The target is transcription elongation factor GreA from the Microgenomates group.

Target sequence: MKKIIDLKFTKEGFENLRQELQNLTAKRPQVLTRMVAAREQGDLSENAGYHAAKEELARLDYRIRELKMFIKHSEIIKWSQSKTVKPGATVAVETEGQIRKFTIVGNLEADPLKNKISLISPLGAALLGKKVGQMAAVKIPDGQINYKIKTIK

Starting binder: QDADDELVDRVVRAARTLFDKYKGGRTSSAEAFRELLRRLRSSPDPELVAAFREFLRPDRDDARLFFTMFNSEEAFVRFFRRFIDRVREERRAQ

Predicted complex (target, then binder):
């Protein structure tokens, strides 16, 4: 909780949090029922079903609590077309002759599989504040990667 | 099934260690990337290996780019958990 300085979410990211909370809340009664039924059968030390359900319930309850906190304290990113890279922007960059696109999102919404990068990642931070035509340099332990901003949408 | 989850947990723990070494300059992005692939290759799930390789295609210097997308070890580990879940979910849906 002490690191809640960046609970920024796009509108889509916020709705995904709400959907996940709804899904987990709906799933909880089934997990609880399995755990209670297994516990009432007696020997808990040898009941693999009980231990699995207990673990699942603990993970589920932790995630539910976490999601409620994120939703309560989230700040929605309001992206509108801008000449500079800001949170929420989709940026096309060129590096070593290849074009790649990334959407800059909050740290908890980041998903490289969908080309969503955190605004506080080395790549995201280097892109913030840049304009089309500018170079963004990212230092890494084994060198530096240079990106040229091609488009900002 | 439990054996698959335990293997996944081992890969995730290895990824955590490799990211720490990378950040501290004790390994290169290329070496860390190759070690991740080696750990995944021991998985009984060849579709997961193929999906990961397609995501991180070596011919585009994706190893270097890949590590710049993460601000922390926790974010790096979260990616692998999410990636594995995505591949398994898509397989079941088809």
């Amino acid at each position: 909780m002490k690191k809640i300085i960046d609970l920024k979410f796009t509108k889509e990211g916020f709705e995904n949090l709400r959907q996940e909370l709804q899904n987990l809340t709906a799933k909880r009664p089934q997990v609880l029922t399995r755990m209670v039924a297994a516990r009432e059968q007696g020997d808990l030390s040898e009941n693999a079903g009980y231990h699995a359900a207990k673990e699942e319930l603990a993970r589920l309850d932790y995630r539910i609590r976490e999601l409620k906190m994120f939703i309560k304290h989230s700040e929605i990113i309001k992206w509108s077309q801008s000449k500079t890279v800001k949170p929420g922007a989709t940026v096309a960059v060129e590096t070593e002759g290849q074009i790649r696109k990334f959407t800059i999102v909050g740290n908890l919404e980041a998903d490289p599989l969908k080309n969503k990068i955190s605004l506080i990642s080395p790549l995201g931070a280097a892109l913030l504040g840049k304009k089309v035509g500018q170079m963004a340099a990212v230092k890494i332990p084994d060198g530096q990667i240079n990106y040229k901003i091609k488009t900002i949408k | 099934q439990d054996a698959d989850d335990e293997l996944v947990d081992r890969v995730v723990r290895a990824a955590r260690t490799l990211f720490d070494k990378y950040k501290g300059g004790r390994t290169s992005s290329a070496e860390a990337f190759r070690e991740l692939l080696r750990r995944l290759r021991s998985s009984p799930d060849p579709e997961l290996v193929a999906a990961f390789r397609e995501f991180l295609r070596p011919d585009r210097d994706d190893a270097r780019l890949f590590f710049t997308m993460f601000n922390s070890e926790e974010a790096f580990v979260r990616f692998f958990r999410r990636f594995i879940d995505r591949v398994r979910e898509e397989r079941r849906a088809q």

All structures and binding outcomes here are computed predictions, and none has been measured.

## Round 1: S29R+R86I

Following S29R+R86I, the complex is predicted to be far less stable than with the starting binder, which remains the current lead. Binder S29, in helix 2, hydrogen-bonds to target D142, while R86, in helix 5, forms a salt bridge with target D111 and rests against L113. Isoleucine cannot make that bridge, and arginine may be too long for the serine's place. The variant has no reliable placement on the target, and neither swap can be singled out.

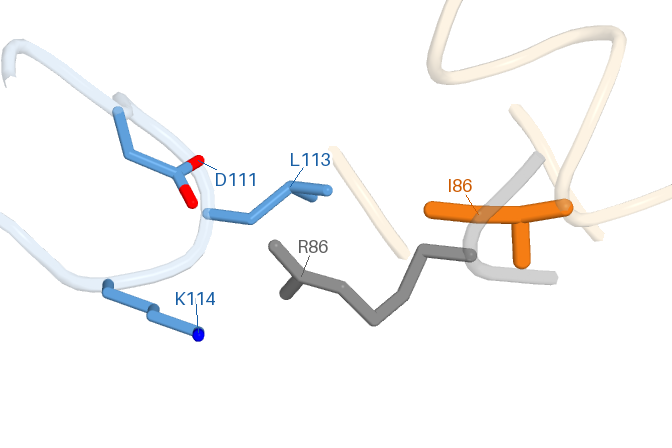
R86I beside target D111, L113 and K114, with the old side chain gray, the new one orange and target residues blue. Only one of the repeated predictions is pictured each time, with dashes for its possible hydrogen bonds; the text counts only contacts that most of the models share.

## Round 2: D59M+F83L

D59M+F83L is predicted to improve binding, and this design becomes the current lead. In helix 5, leucine keeps the phenylalanine's hydrophobic contact with target L113. Binder loop residue 59 goes from grazing target Q98 to having no steady partner, and neighboring R60 loses a backbone hydrogen bond to target R100. These contacts do not explain the gain, which could come from either swap.

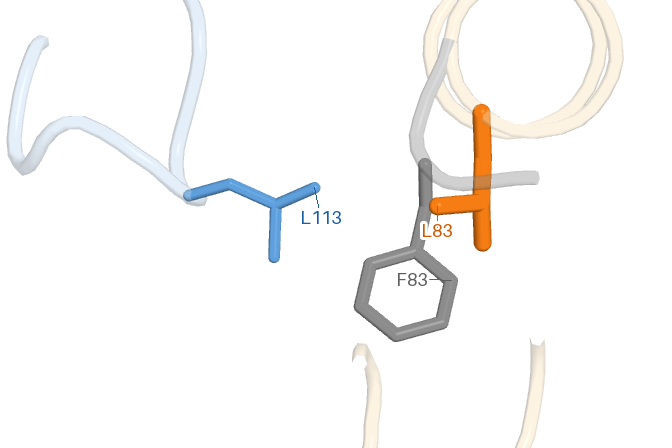
F83L beside target L113.

## Round 3: F79Y+R82Y

After F79Y+R82Y, the modelled binder holds the target much more loosely than the current lead does. Both swaps lie in helix 5. Y79 keeps the contacts with target P112 and L113 and adds hydrogen bonds to D111 and the L113 backbone. Y82 also bonds to target D111, but gives up the arginine's bonds to the L108 and A110 backbone. Losing those, or burying a hydroxyl in a hydrophobic patch, may outweigh the new bonds.

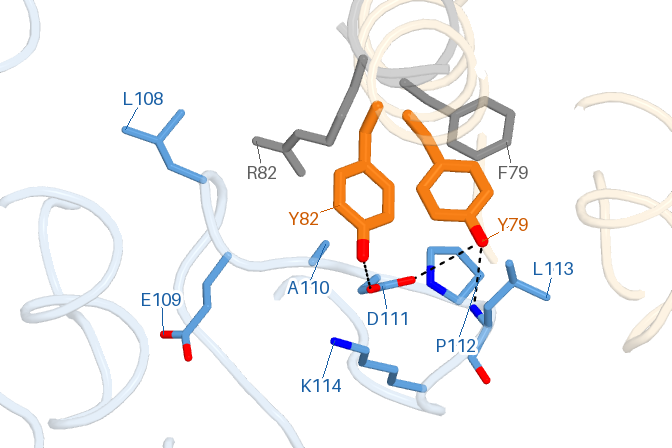
F79Y+R82Y along target residues L108 to K114.

## Round 4: Y22G+F70E

With Y22G+F70E, the computed complex is much less stable. In the current lead, Y22 in helix 1 lies against target P141, and loop residue F70 against target P112. Aromatic rings suit proline surfaces, whereas glycine offers no side chain and glutamate brings a charge. Either loss could explain why the variant finds no dependable binding position.

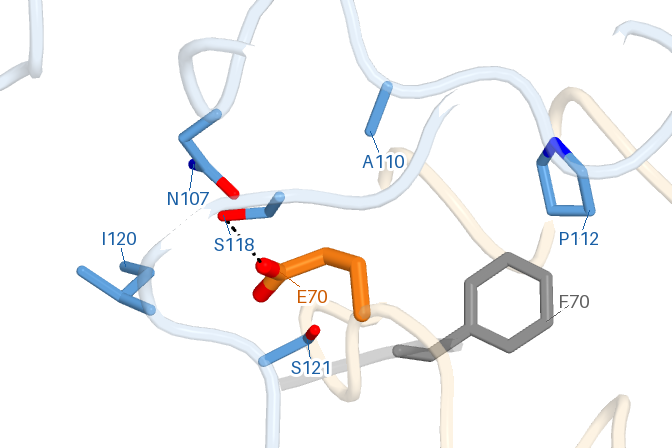
F70E near target P112, I120 and S121.

## Round 5: F55I+F70L

F55I+F70L is expected to impair binding severely. I55, in helix 3, still meets target L113, and L70 still meets target P112. Binder Y22 even gains a hydrogen bond to target D142, and M59 reaches P112. The contacts leave the drop unexplained, though smaller branched side chains may cover this patch less well than rings.

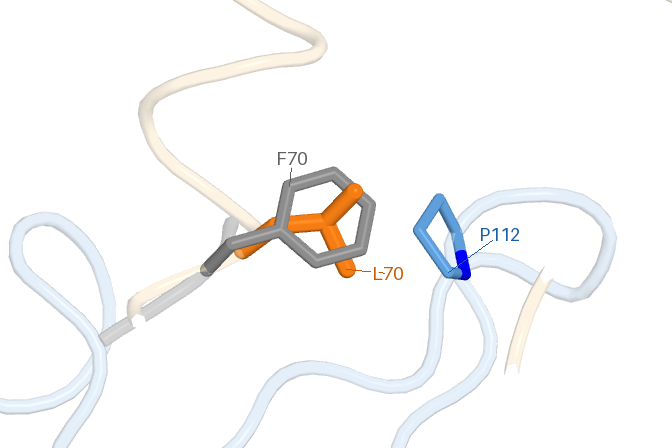
F70L beside target P112.

## Round 6: R82Q

After R82Q, the binder is expected to hold on about as tightly as the current lead, so the swap is not kept. Glutamine retains the hydrogen bond to the target's A110 backbone, but drops the bond to L108 and the contact with D111. A neutral hydrogen-bond donor apparently suffices here.

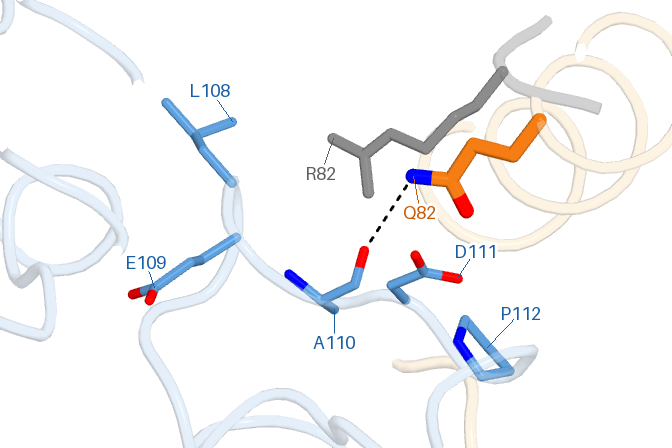
R82Q near target L108, A110 and D111.

## Round 7: R78S

Following R78S, the predicted complex is less stable. In helix 5, the arginine hydrogen-bonds to the backbone of target N107, while the shorter serine touches L108 and bonds to its backbone instead. Binder Y22, F79 and R82 gain contacts, but R64 loses its salt bridge with target E96, and L65 leaves target R100 and F102. The binder may be shifting at the expense of helix 4.

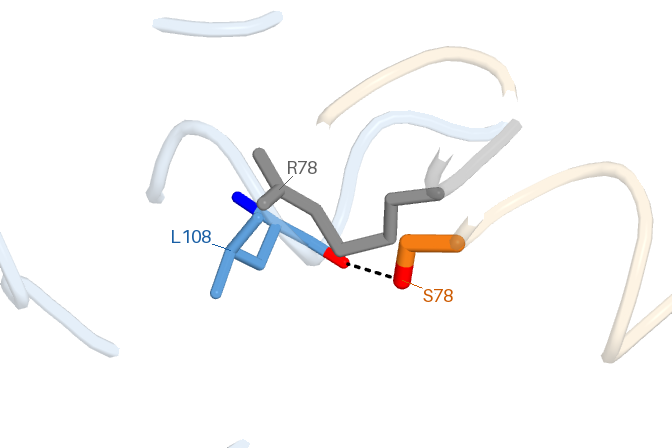
R78S beside target L108, with the old binder overlaid on the new pose.

## Round 8: R64Y

R64Y is predicted to weaken binding. From helix 4, the arginine lies against target I140 and I145 and forms a salt bridge with E96. Tyrosine keeps only the I145 contact. The site seems to prefer a flexible hydrocarbon stem with a charged tip to a rigid ring.

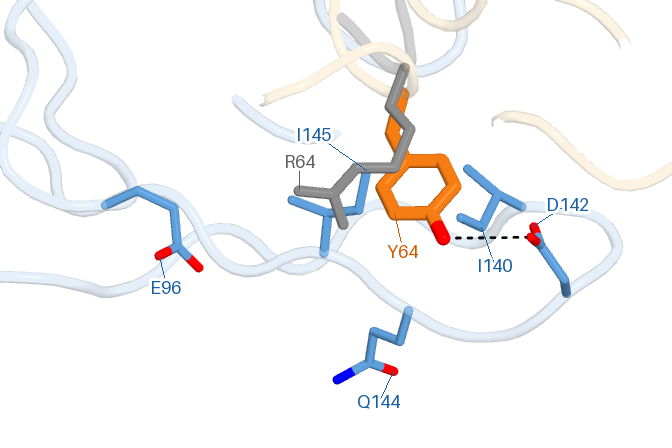
R64Y among target E96, I140 and I145.

## Round 9: Q1I

After Q1I, the predicted grip on the target matches that of the current lead, and the swap is dropped. Neither side chain at the binder's N-terminus makes a lasting target contact. Binder D62 moves close to the like-charged target E96, at no evident cost.

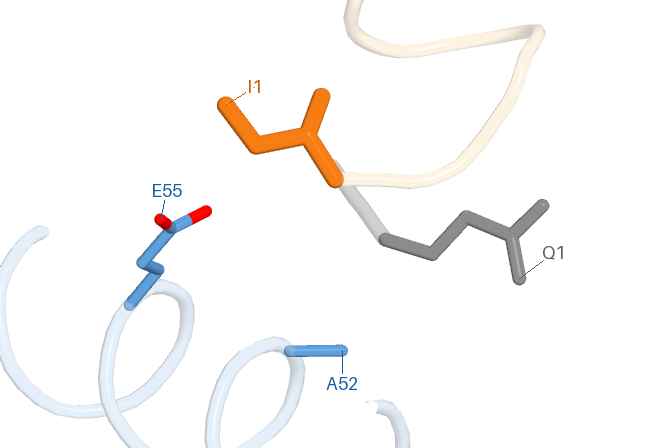
Q1I with target A52 and E55.

## Round 10: G25N+D62S

With G25N+D62S, the modelled complex is about equally stable, so neither swap carries forward. Binder loop residue 25 only brushes target P141, before and after. In helix 4, S62 gives up the aspartate's salt bridge with target R100, and binder L65 also loses touch with R100. That bridge looks dispensable, unless N25 compensates.

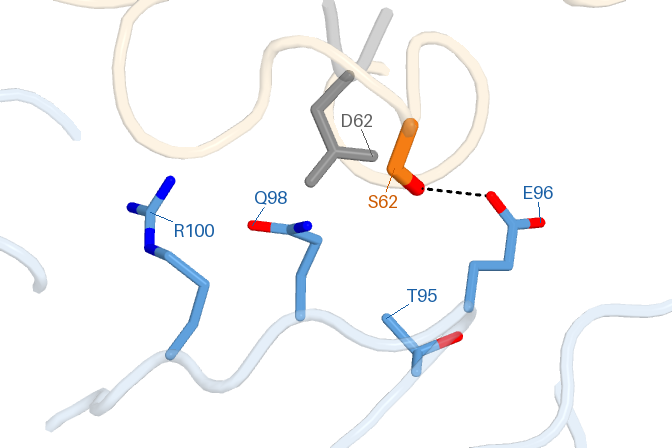
D62S near target E96, Q98 and R100.

## Round 11: M59F

M59F makes no appreciable difference to computed binding and is not retained. The phenylalanine reaches from its loop to target R100, whereas the methionine has no consistent partner. Rings can stack well on arginine, but this contact seems too peripheral to matter.

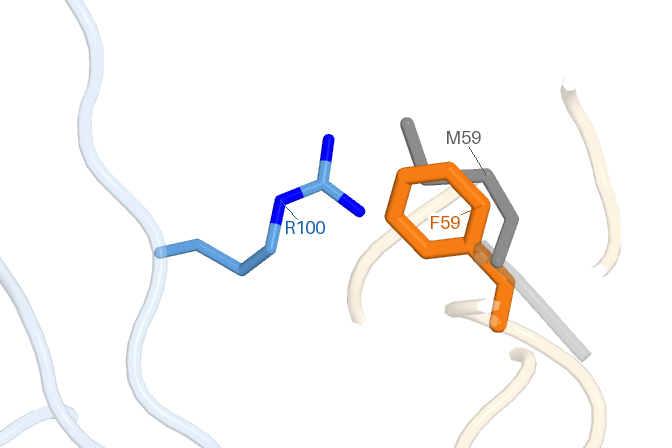
M59F beside target R100, with the old binder overlaid on the new pose.

## Round 12: F70Y

After F70Y, the binder is predicted to hold on about as firmly as the current lead, which stays unchanged. Tyrosine rests on target P112 just as phenylalanine does. This fits a preference for a ring here, although the leucine and glutamate variants both carry second swaps and cannot establish it.

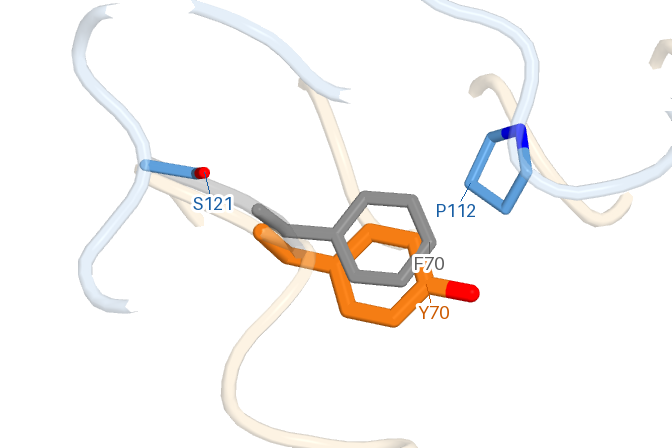
F70Y beside target P112 and S121.

## Round 13: L65E

Following L65E, the computed complex is more stable, and this design takes over as the current lead. The leucine in helix 4 lies against target R100, F102 and Y147. Glutamate gives up F102 but forms a salt bridge with R100 and a hydrogen bond to Y147, while binder T68 gains contact with target I140. A carboxylate likely suits this site because it can engage polar groups that leucine merely covers.

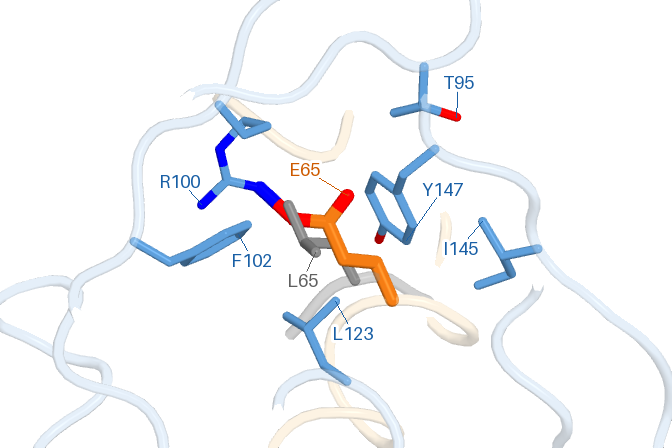
L65E among target R100, F102 and Y147.

## Round 14: M69L

M69L is predicted to improve binding and joins the current lead. Methionine in helix 4 touches target F102 and P112, and leucine only P112. Nearby, binder M59 meets target R100, binder R60 and D61 approach target E96, and binder T68 leaves target I140. The contacts give no clear reason for the gain, though the less flexible leucine may seat the helix better.

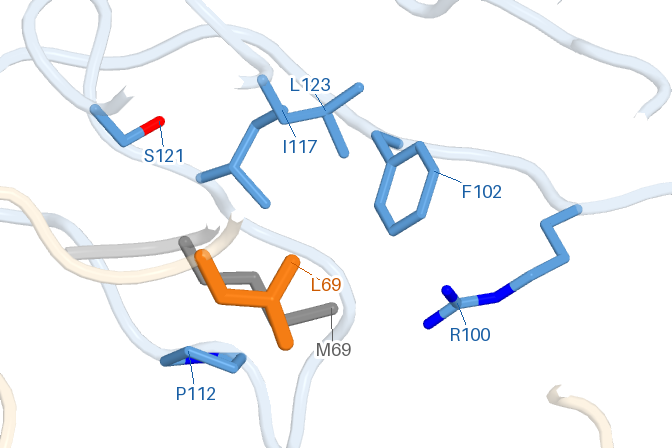
M69L near target F102, P112 and I117.

## Round 15: Y22R+R82D

After Y22R+R82D, the binder is expected to hold on far more loosely than the current lead. R22 still touches target P141. D82 loses the salt bridge with target D111 and the bond to the A110 backbone, and only skims L113. Binder L69 also leaves target P112, while R60 and T68 gain polar contacts. Aspartate cannot donate the bond that glutamine preserves and may repel target D111, but Y22R could share the cost.

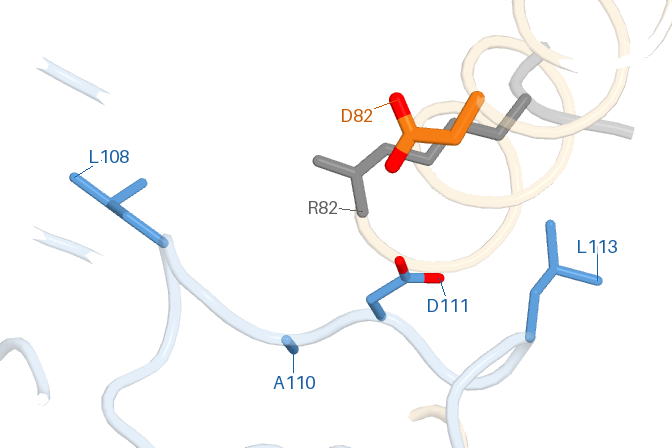
R82D near target A110, D111 and L113.

## Round 16: N71P

Following N71P, the predicted complex is much less stable. The asparagine, in the loop after helix 4, hydrogen-bonds to target N107 and touches I120. With proline, the binder docks differently, placing residue 71 against target T95 and E96. Proline donates no hydrogen bond and restricts the backbone, and either effect could upset the original fit.

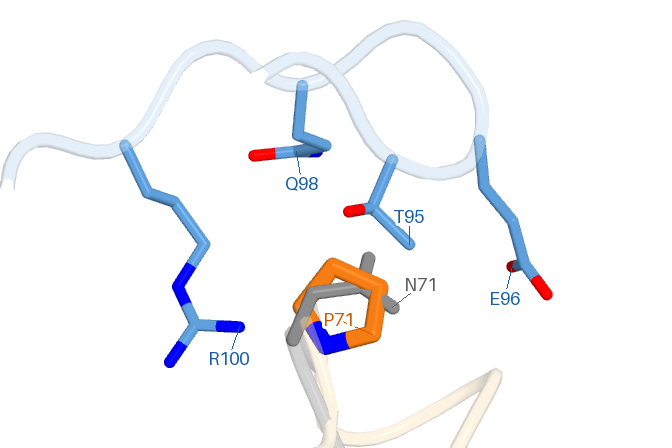
N71P near target T95 and E96, with the old binder overlaid on the new pose.

## Round 17: R60A

R60A is expected to leave binding about the same and is not kept. Alanine in this loop still touches target E96 and adds Q98, while binder E65 regains its hydrogen bond to target Y147. The long, charged side chain appears unnecessary.

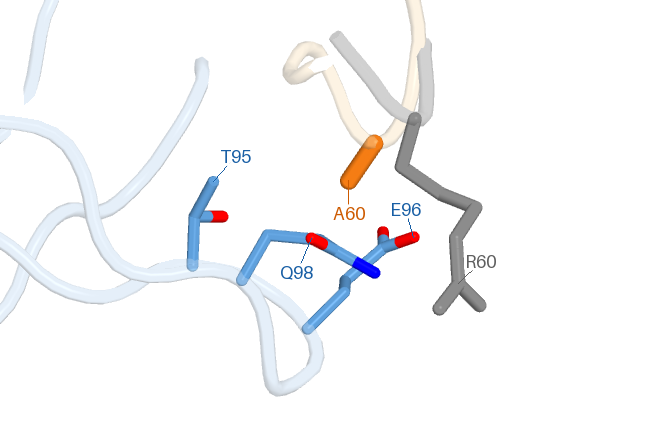
R60A beside target T95, E96 and Q98.

## The resulting design

The best design, from round 14, carries D59M+L65E+M69L+F83L and is predicted to bind far better than the starting binder.

Final binder: QDADDELVDRVVRAARTLFDKYKGGRTSSAEAFRELLRRLRSSPDPELVAAFREFLRPMRDDAREFFTLFNSEEAFVRFFRRLIDRVREERRAQ

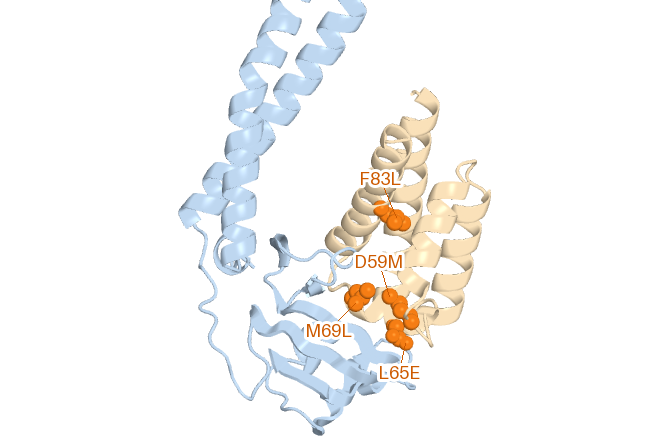
The whole final complex, with the target pale blue, the binder pale orange and side chains that differ from the start as orange spheres.

## What the target wants

The predictions favor hydrophobic cover over target P112 and L113, supplied by binder F55, L69, F70, F79 and L83. Leucine serves at 69 and 83, and either phenylalanine or tyrosine at 70, but replacing the rings at 55 and 70 together is costly.

Along helix 4, they favor glutamate at 65 facing target R100 and arginine at 64 across target I140 and I145, with binder T68 bonding backbone to backbone with target L123. Hydrogen-bond donors suit the target's N107 to D111 stretch: binder N71, R78, and arginine or glutamine at 82. Binder Y22 on target P141, S29 on D142 and R86 on L113 are prudent to keep, though they change only in paired swaps.

The predictions argue against proline at binder position 71, serine at 78 and tyrosine at 64, and less certainly against aspartate at 82 or tyrosines at both 79 and 82. Binder positions 1, 25, 59, 60 and 62 tolerate the swaps tried, and extra contacts alone are a poor guide to predicted affinity.